# Changing a minibinder against a DUF7674 family protein

The target is a DUF7674 family protein from Bacteroidota.

Target sequence: MLKQKTHVDFYNELRGQFPKMESLDTWKVYDWSEDGNDIMFIMTELAQELARWVADGERDDVQTVMDIVELYFHEGNSTVTSFLYTDFLVTVMEAKKEDRDVIKSMMKPETVKHYSNLFNFYREA

Starting binder sequence: MNVEELEELIKEIKEMLKDFPESKEVQAFIEALEILLKTVKKYNLSTKEIIEELKKIRKEMEELGASPEELRIMKRRVDFLIVFFEFMR

In silico complex, binder last:
């Protein structure tokens, strides 16, 4: 199987685009390695940070993150995709409506499909 | 193939949950997933059968009396497995 992008690749993409994220106190203590166990918390806090960026009016930065998320739904392995589903997208669903609606408006097609599938799953459960 | 995909995903879930080695509830959940994998291998369960078994595990897991944090984490993991087999293949 061709090598797919990993969660470490995802984090390196984020760090490259947003060096200021390395200064977040919560993110500084996490293990970002392939063997780290903090990935589910990191993804959750990414979604929470996006909601804060919406509230602060940093819409271009939110769009950039959502474009990276879309890339990784296309090119990511099962590990990064799992975390994008269960930890990132679920946390977006739990955000305050006005922040959530802005983040949803910035989703690209694959992310929209996955969000819709996940939304319908929880409504029918 | 279903068994290879499930086995890989269960390995990932076990790694995520190894920080809870003393939680009886988390270990019971992991054991239920391992039993499912063995059942899938032995009987060549279809996608629908795997989803049905995962929904049973989800229901049983909610009855274990785990902490709210443990329940949230376990629920997110089993829900991903169900969604994966329903939508992501």
């Amino acid at each position: 199987m061709l090598k797919q992008k990993t969660h470490v690749d995802f984090y390196n993409e984020l760090r490259g685009q947003f060096p200021k994220m390395e200064s977040l106190d919560t993110w500084k203590v996490y293990d970002w390695s392939e063997d780290g166990n903090d990935i589910m918390f990191i993804m959750t806090e990414l979604a929470q940070e996006l909601a804060r960026w919406v509230a602060d009016g940093e819409r271009d930065d939110v769009q950039t993150v959502m474009d990276i998320v879309e890339l990784y739904f296309h090119e990511g392995n099962s590990t990064v995709t799992s975390f994008l589903y269960t930890d990132f997208l679920v946390t977006v669903m739990e955000a305050k409506k006005e922040d959530r609606d802005v983040i949803k408006s910035m989703m690209k097609p694959e992310t929209v499909k996955h969000y819709s599938n996940l939304f319908n799953f929880y409504r029918e459960a | 193939m279903n068994v290879e995909e499930l086995e890989e995903l269960i390995k990932e879930i076990k790694e995520m949950l190894k920080d809870f080695p003393e939680s009886k509830e988390v270990q019971a959940f992991i054991e239920a997933l391992e039993i499912l994998l063995k059942t899938v291998k032995k009987y060549n369960l279809s996608t629908k059968e795997i989803i049905e078994e995962l929904k049973k595990i989800r229901k049983e897991m909610e009855e274990l009396g785990a902490s709210p944090e443990e329940l949230r984490i376990m629920k997110r993991r089993v829900d991903f497995l169900i969604v994966f087999f329903e939508f992501m293949r």

All structures and binding outcomes here are computational predictions, not laboratory observations.

## Candidate 1: E8→L/D19→E/R77→L

The starting binder is our template, the design to beat. Its E8, in helix 1, hydrogen-bonds to target S78, and its loop residue D19 grazes target N37. R77, in helix 4, hydrogen-bonds to target T86 and forms a salt bridge with D87.

Binding with these changes is predicted to worsen sharply, and no reliable bound arrangement emerges. Leucine cannot replace the polar bonds of E8 or R77, a plausible cause, although the individual effects cannot be separated.

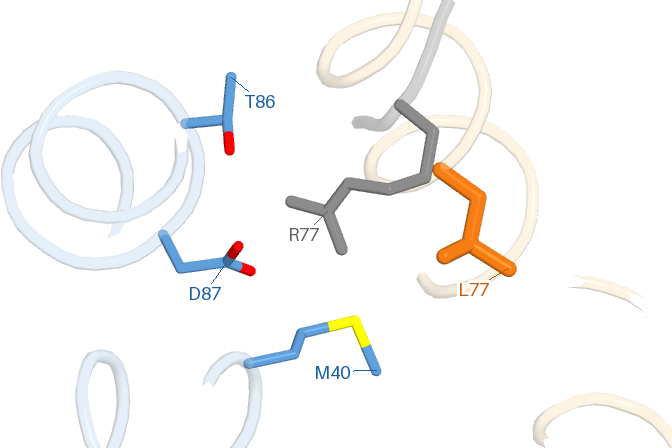
R77→L beside target M40, T86 and D87, with the old side chain gray, the new one orange and target residues blue. In every panel, a dashed line is a polar contact in that particular model; a bond that most other predictions lack is treated as absent in the text.

## Candidate 2: F80→H/F87→N

Both phenylalanines belong to binder helix 4. F80 rests against target S82, Y85 and T86, and F87 against target N117.

With this pair, the binder is expected to rank far below the template. Its placement on the target becomes uncertain, perhaps because smaller, more polar side chains bury less hydrophobic surface.

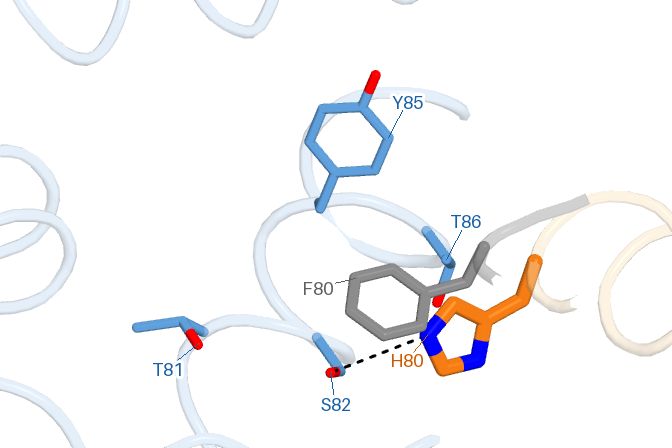
F80→H with target T81, S82, Y85 and T86.

## Candidate 3: E8→Q/R77→M

Neutral side chains of roughly similar shape replace E8, which bonds to target S78, and R77, which engages target T86 and D87.

This variant's predicted affinity sinks far below the template's, with no dependable complex to inspect. Glutamine can still hydrogen-bond, whereas methionine cannot form a salt bridge, so suspicion falls on losing R77, though neither change is tested alone.

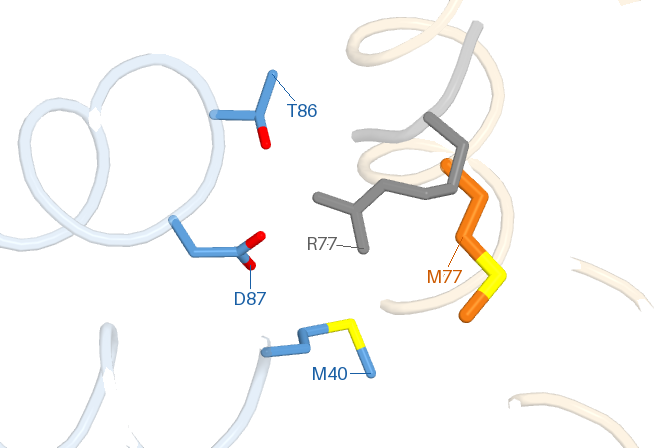
R77→M with target M40, T86 and D87.

## Candidate 4: R72→F/F87→Q

In binder helix 4, R72 has no stable partner on the target, while F87 lies against target N117.

If this pair is tested, it is predicted to come out far behind the template. No trustworthy docking remains. As in candidate 2, an amide replaces the ring at 87, suggesting that the ring matters, but R72→F could also contribute.

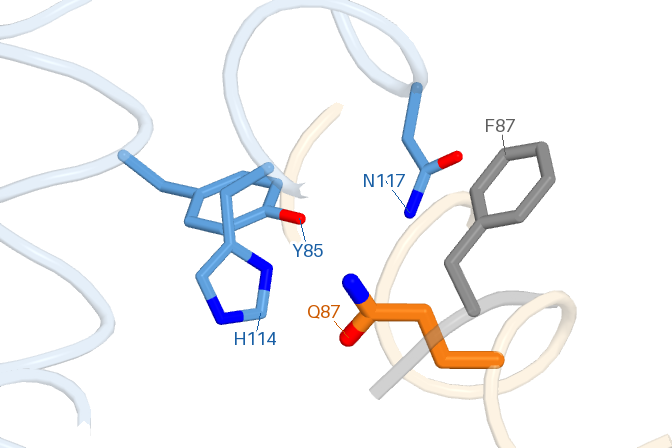
F87→Q, overlaid on the earlier design's pose, with target Y85, H114 and N117.

## Candidate 5: F84→Y

This change adds a hydroxyl to a helix 4 ring that makes no consistent contact with the target.

Predicted binding with F84→Y improves, and this candidate becomes the template. Y84 now leans against target S78. Because the change stands alone, it earns the credit. Tyrosine probably suits this polar part of the target by offering a polar tip while keeping the ring's bulk.

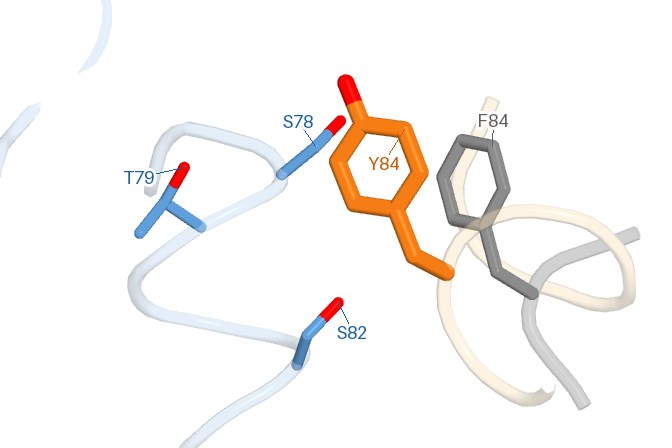
F84→Y with target S78, T79 and S82.

## Candidate 6: R76→Y/F80→W/M88→T

All of these lie in binder helix 4. R76 hydrogen-bonds to target T44 and T91, forms salt bridges with D87 and E94, and touches V90. F80 sits against target S82, F83 and T86. M88 covers target S78, T81, S82 and Y85, its backbone hydrogen-bonding to S78.

With these changes, the modelled binder ranks far below the template and cannot be placed reliably. Removing the positive charge between the target's acids is a likely cause, though the larger tryptophan or the branched threonine may also fit poorly.

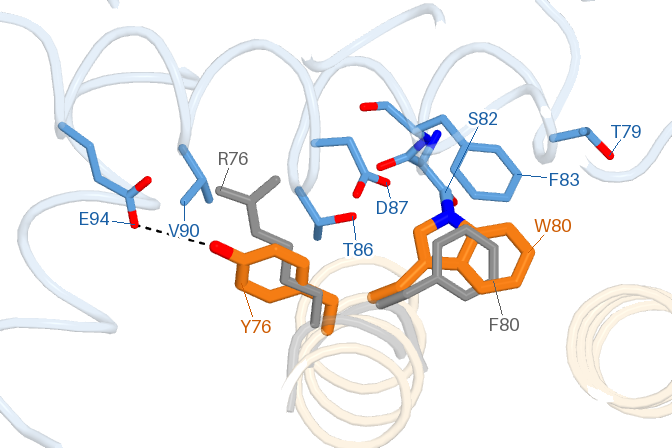
R76→Y/F80→W with target T79, S82, F83, T86, D87, V90 and E94.

## Candidate 7: F80→R

Here the binder ring lying against target S82, F83 and T86 gives way to a flexible, charged side chain.

The variant's computed affinity falls below the template's. R80 reaches the same target residues, but binder M88 loses its backbone hydrogen bond to target S78. Having the same neighbors need not mean fitting equally well: the flat, nonpolar ring probably seats the helix better.

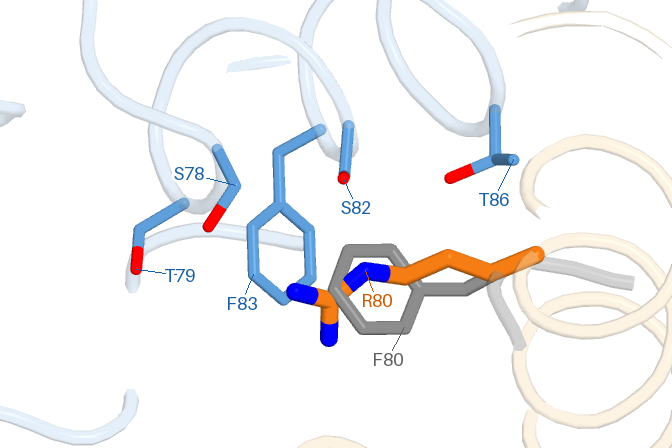
F80→R with target S78, T79, S82, F83 and T86.

## Candidate 8: R76→M/I82→L

Binder R76 holds the polar network around target D87 and E94, while I82, further along helix 4, touches target F121.

In a test, this pair is expected to finish behind the template. M76 contacts target D87 and V90 without the polar bonds, and L82 still meets F121. Binder F80, Y84 and F87 lose touch with target F83, S78 and Y85, respectively. The lost arginine network seems the likelier cause, perhaps letting the helix shift.

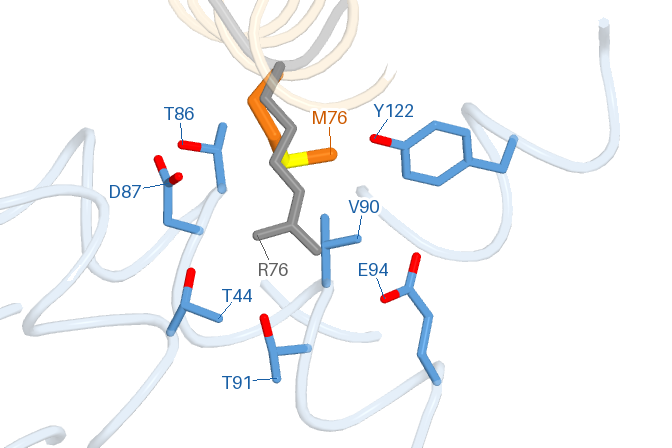
R76→M with target T44, D87, V90, T91 and E94.

## Candidate 9: E12→L/K59→R

In the template, E12 of helix 1 only brushes target T79, and K59 of helix 3 has no lasting target contact.

Binding with this pair is predicted to improve, and both changes carry forward. L12 settles against target F83, while R59 remains without a partner. Replacing a charge with a hydrophobic group near an aromatic ring plausibly explains the gain, although that change is not isolated.

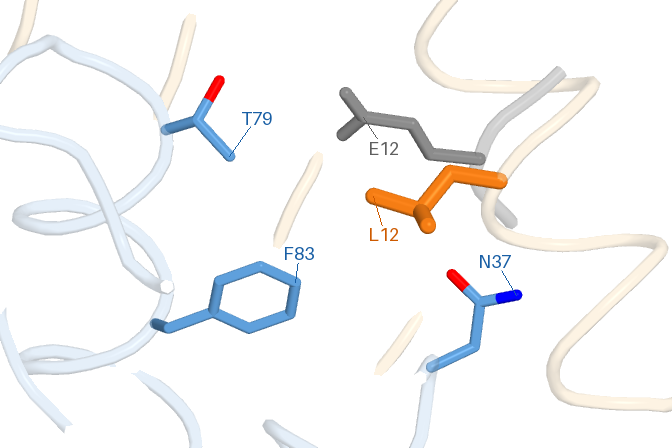
E12→L with target N37, T79 and F83.

## Candidate 10: E8→R/M88→A

Binder E8 has no consistent target contact in the current template. M88, near the binder's C-terminus, touches target S78, T81, S82 and Y85 and bonds to S78 through its backbone.

With this pair, the binder is predicted to rank above the template, which it replaces. R8 hydrogen-bonds to target T79. A88 gives up Y85 but keeps the other contacts, and binder F80 and Y84 gain backbone hydrogen bonds to target S82. Alanine may let the helix sit closer, though either change could supply the benefit.

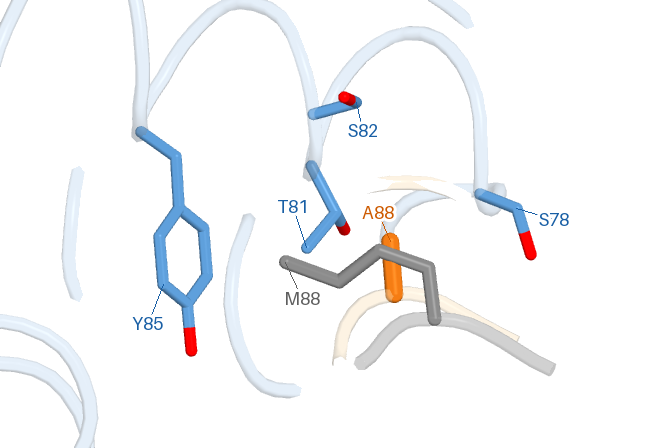
M88→A with target S78, T81, S82 and Y85.

## Candidate 11: R8→L/R76→H

Binder R8 bonds to target T79, and R76 to target T44, D87, T91 and E94.

This variant's predicted affinity drops far below the template's, and its bound position is unresolved. Histidine is shorter than arginine and mostly uncharged at neutral pH, so it probably cannot sustain the network. Leucine also lacks any side-chain donor for T79.

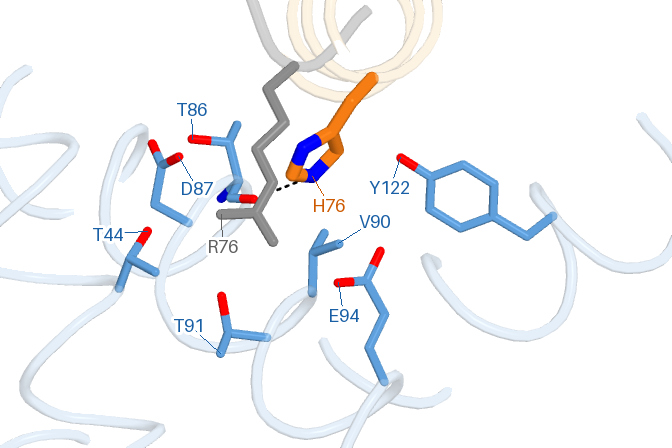
R76→H with target T44, D87, V90, T91 and E94.

## Candidate 12: I13→V/K24→P/R72→K

These residues sit in binder helices 1, 2 and 4, respectively, and none engages the target steadily.

If tested, the combination is expected to come out ahead, so it becomes the template. K72 forms a salt bridge with target E94, while binder L12 loses contact with target F83. The new charge pair may account for the gain. V13 and P24 still lack stable target partners, so contacts do not explain any part they play.

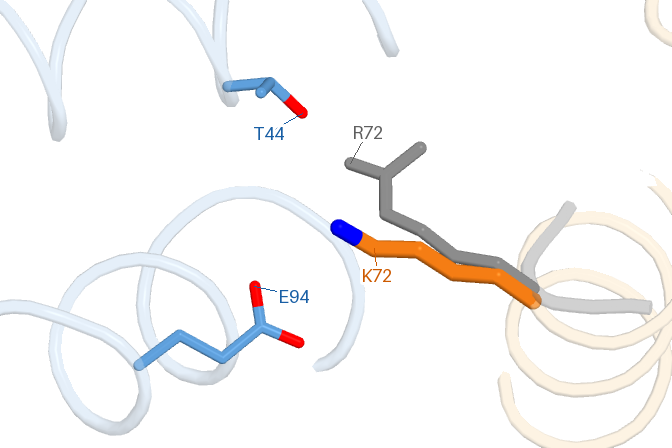
R72→K with target T44 and E94.

## Candidate 13: D79→E/V83→I

Each change adds a carbon to a helix 4 side chain. D79 touches target F121 and hydrogen-bonds to Y122, while V83 nestles against target S82, Y85 and T86.

Modelled binding with this pair worsens. E79 keeps the Y122 bond, I83 trades target T86 for F121, and binder L12 regains target F83. However, K72 loses its bridge to target E94, and R76 loses target V90 and T91. The added bulk may push the helix away from those partners.

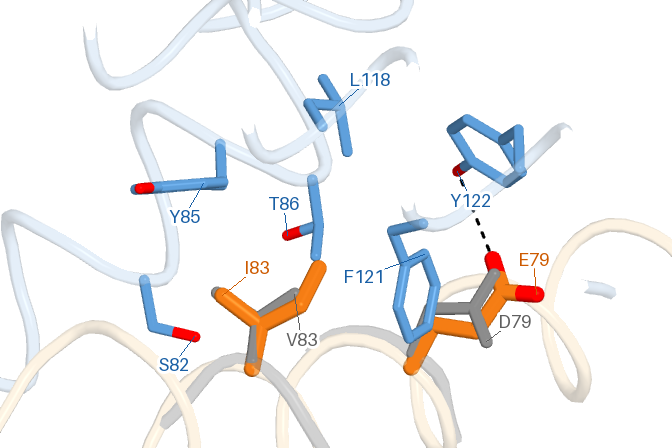
D79→E/V83→I with target S82, Y85, T86, F121 and Y122.

## Candidate 14: K72→H/R76→W

Binder K72 and R76 both pair with target E94, and R76 also engages target T44, D87, V90 and T91.

With these changes, the binder's predicted rank is far below the template's. H72 finds no regular partner, while W76 lies against target D87 and hydrogen-bonds to the T86 backbone. Binder D79 and F80 lose their hydrogen bonds, and V83 leaves target S82. Neutral rings appear to be poor substitutes for positive charges at this acidic patch.

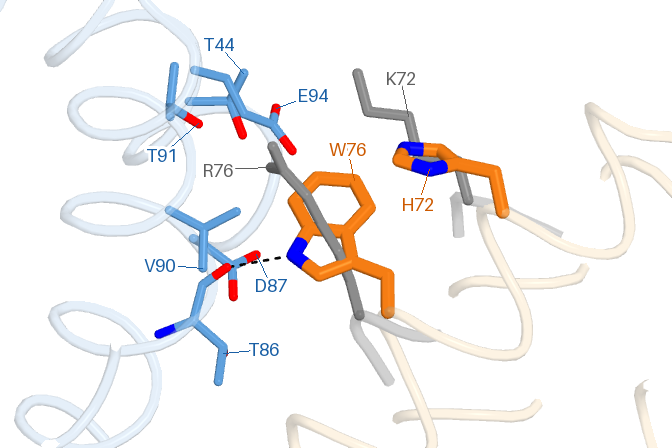
K72→H/R76→W with target T44, T86, D87, V90, T91 and E94.

## Candidate 15: E15→M/D79→I/F87→Y

In binder helix 1, E15 touches target N37. In helix 4, D79 meets target F121 and bonds to Y122, while F87 spans target Y85, N117 and F121.

The variant's computed affinity falls far below the template's, and no convincing complex forms. Isoleucine cannot make aspartate's hydrogen bond, which offers an explanation, but the other changes may share the blame.

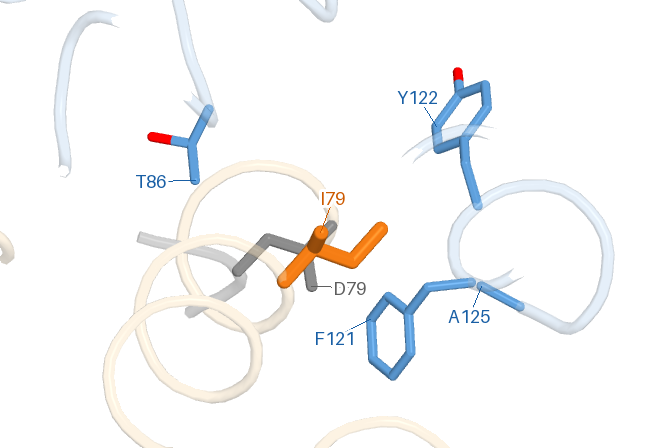
D79→I with target T86, F121, Y122 and A125.

## Candidate 16: D79→E/F80→R/A88→L

Binder D79 bonds to target Y122, F80 lies on target S82, F83 and T86, and A88 tucks against target S78, T81 and S82.

If this combination is tested, it is predicted to trail the template badly. Its docking is too uncertain to read. F80→R was already unfavorable alone, and longer side chains at 79 and 88 may further hinder a close approach.

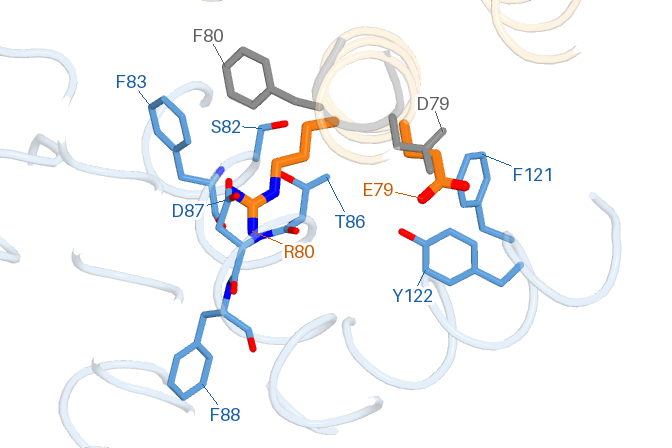
D79→E/F80→R, overlaid on the earlier design's pose, with target S82, F83, T86, F121 and Y122.

## Candidate 17: F80→Y/Y84→R

These binder rings lie a helical turn apart. F80 contacts target S82, F83 and T86, Y84 contacts target S78, T79 and S82, and both make backbone hydrogen bonds to S82.

Predicted binding with this pair deteriorates greatly, leaving no credible placement. Position 80 may have no room for a hydroxyl, or arginine may fail to replace the ring surface at 84.

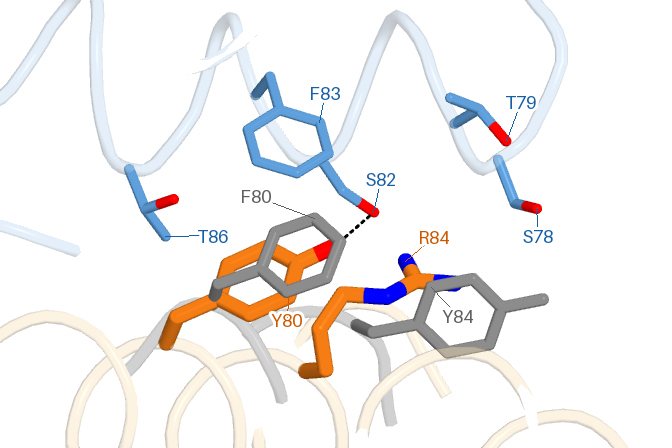
F80→Y/Y84→R with target S78, T79, S82, F83 and T86.

## Candidate 18: M16→L/D79→I

From binder helix 1, M16 reaches target M40 and F83. D79 touches target F121 and bonds to Y122.

With this pair, the binder is expected to rank far beneath the template. L16 keeps only F83, and I79 meets target T86 and Y122 without a hydrogen bond. Binder R58 and K75 newly touch target A125 and Y122, respectively, but R8 and F80 lose their hydrogen bonds and V83 leaves target T86. This suggests a shifted binder whose new contacts do not repay the losses.

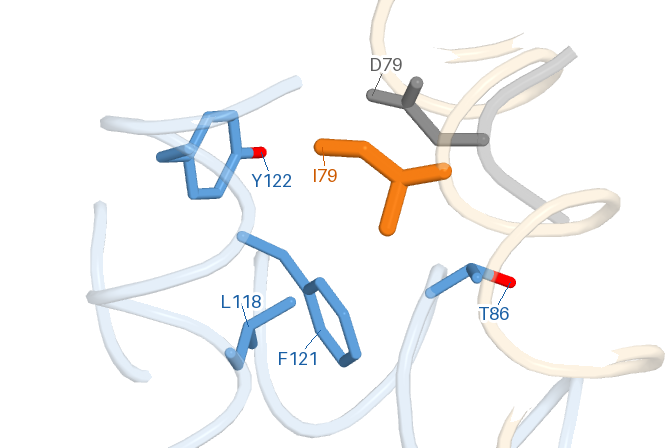
D79→I with target T86, L118, F121 and Y122.

## The resulting design

Candidate 12 is the best overall and is predicted to bind far better than the start. It carries E8→R/E12→L/I13→V/K24→P/K59→R/R72→K/F84→Y/M88→A.

Final binder sequence: MNVEELERLIKLVKEMLKDFPESPEVQAFIEALEILLKTVKKYNLSTKEIIEELKKIRREMEELGASPEELKIMKRRVDFLIVYFEFAR

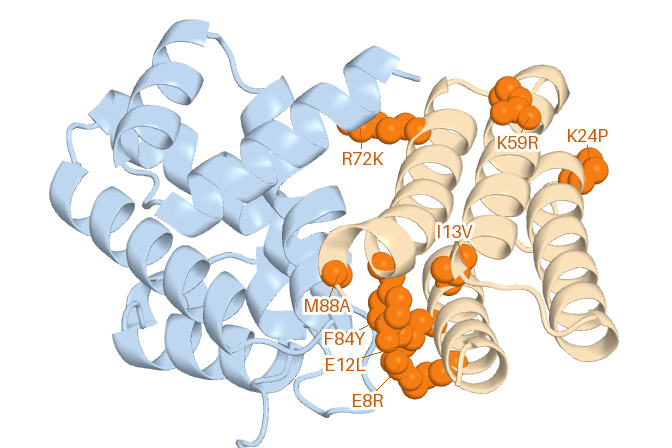
The final complex, with the target pale blue, the binder pale orange and side chains that differ from the start as orange spheres.

## What this target wants from a binder

The predictions favor an interface carried mainly by binder helix 4. Facing the target's acidic D87 and E94, they favor long, positive side chains: K72, R76 and R77. Every candidate replacing either arginine fares worse, though each includes other changes.

Along the target helix from S78 to T86, they favor a close fit, with phenylalanine at binder position 80, tyrosine at 84, and probably compact residues at 83 and 88. Only positions 80 and 84 have evidence from single changes. Toward target N117, F121 and Y122, the favored design keeps hydrophobic I82 and F87 and a short hydrogen-bond acceptor, D79. Binder helix 1 adds support, with R8 bonding to target T79 and M16 covering target M40 and F83.

The predictions argue against neutralizing the charges opposite the acidic patch, making 80 or 87 more polar, and putting longer or nonpolar side chains at 79. They favor changes that preserve the seating of the whole helix, since a replacement can keep its own neighbors while breaking bonds several turns away.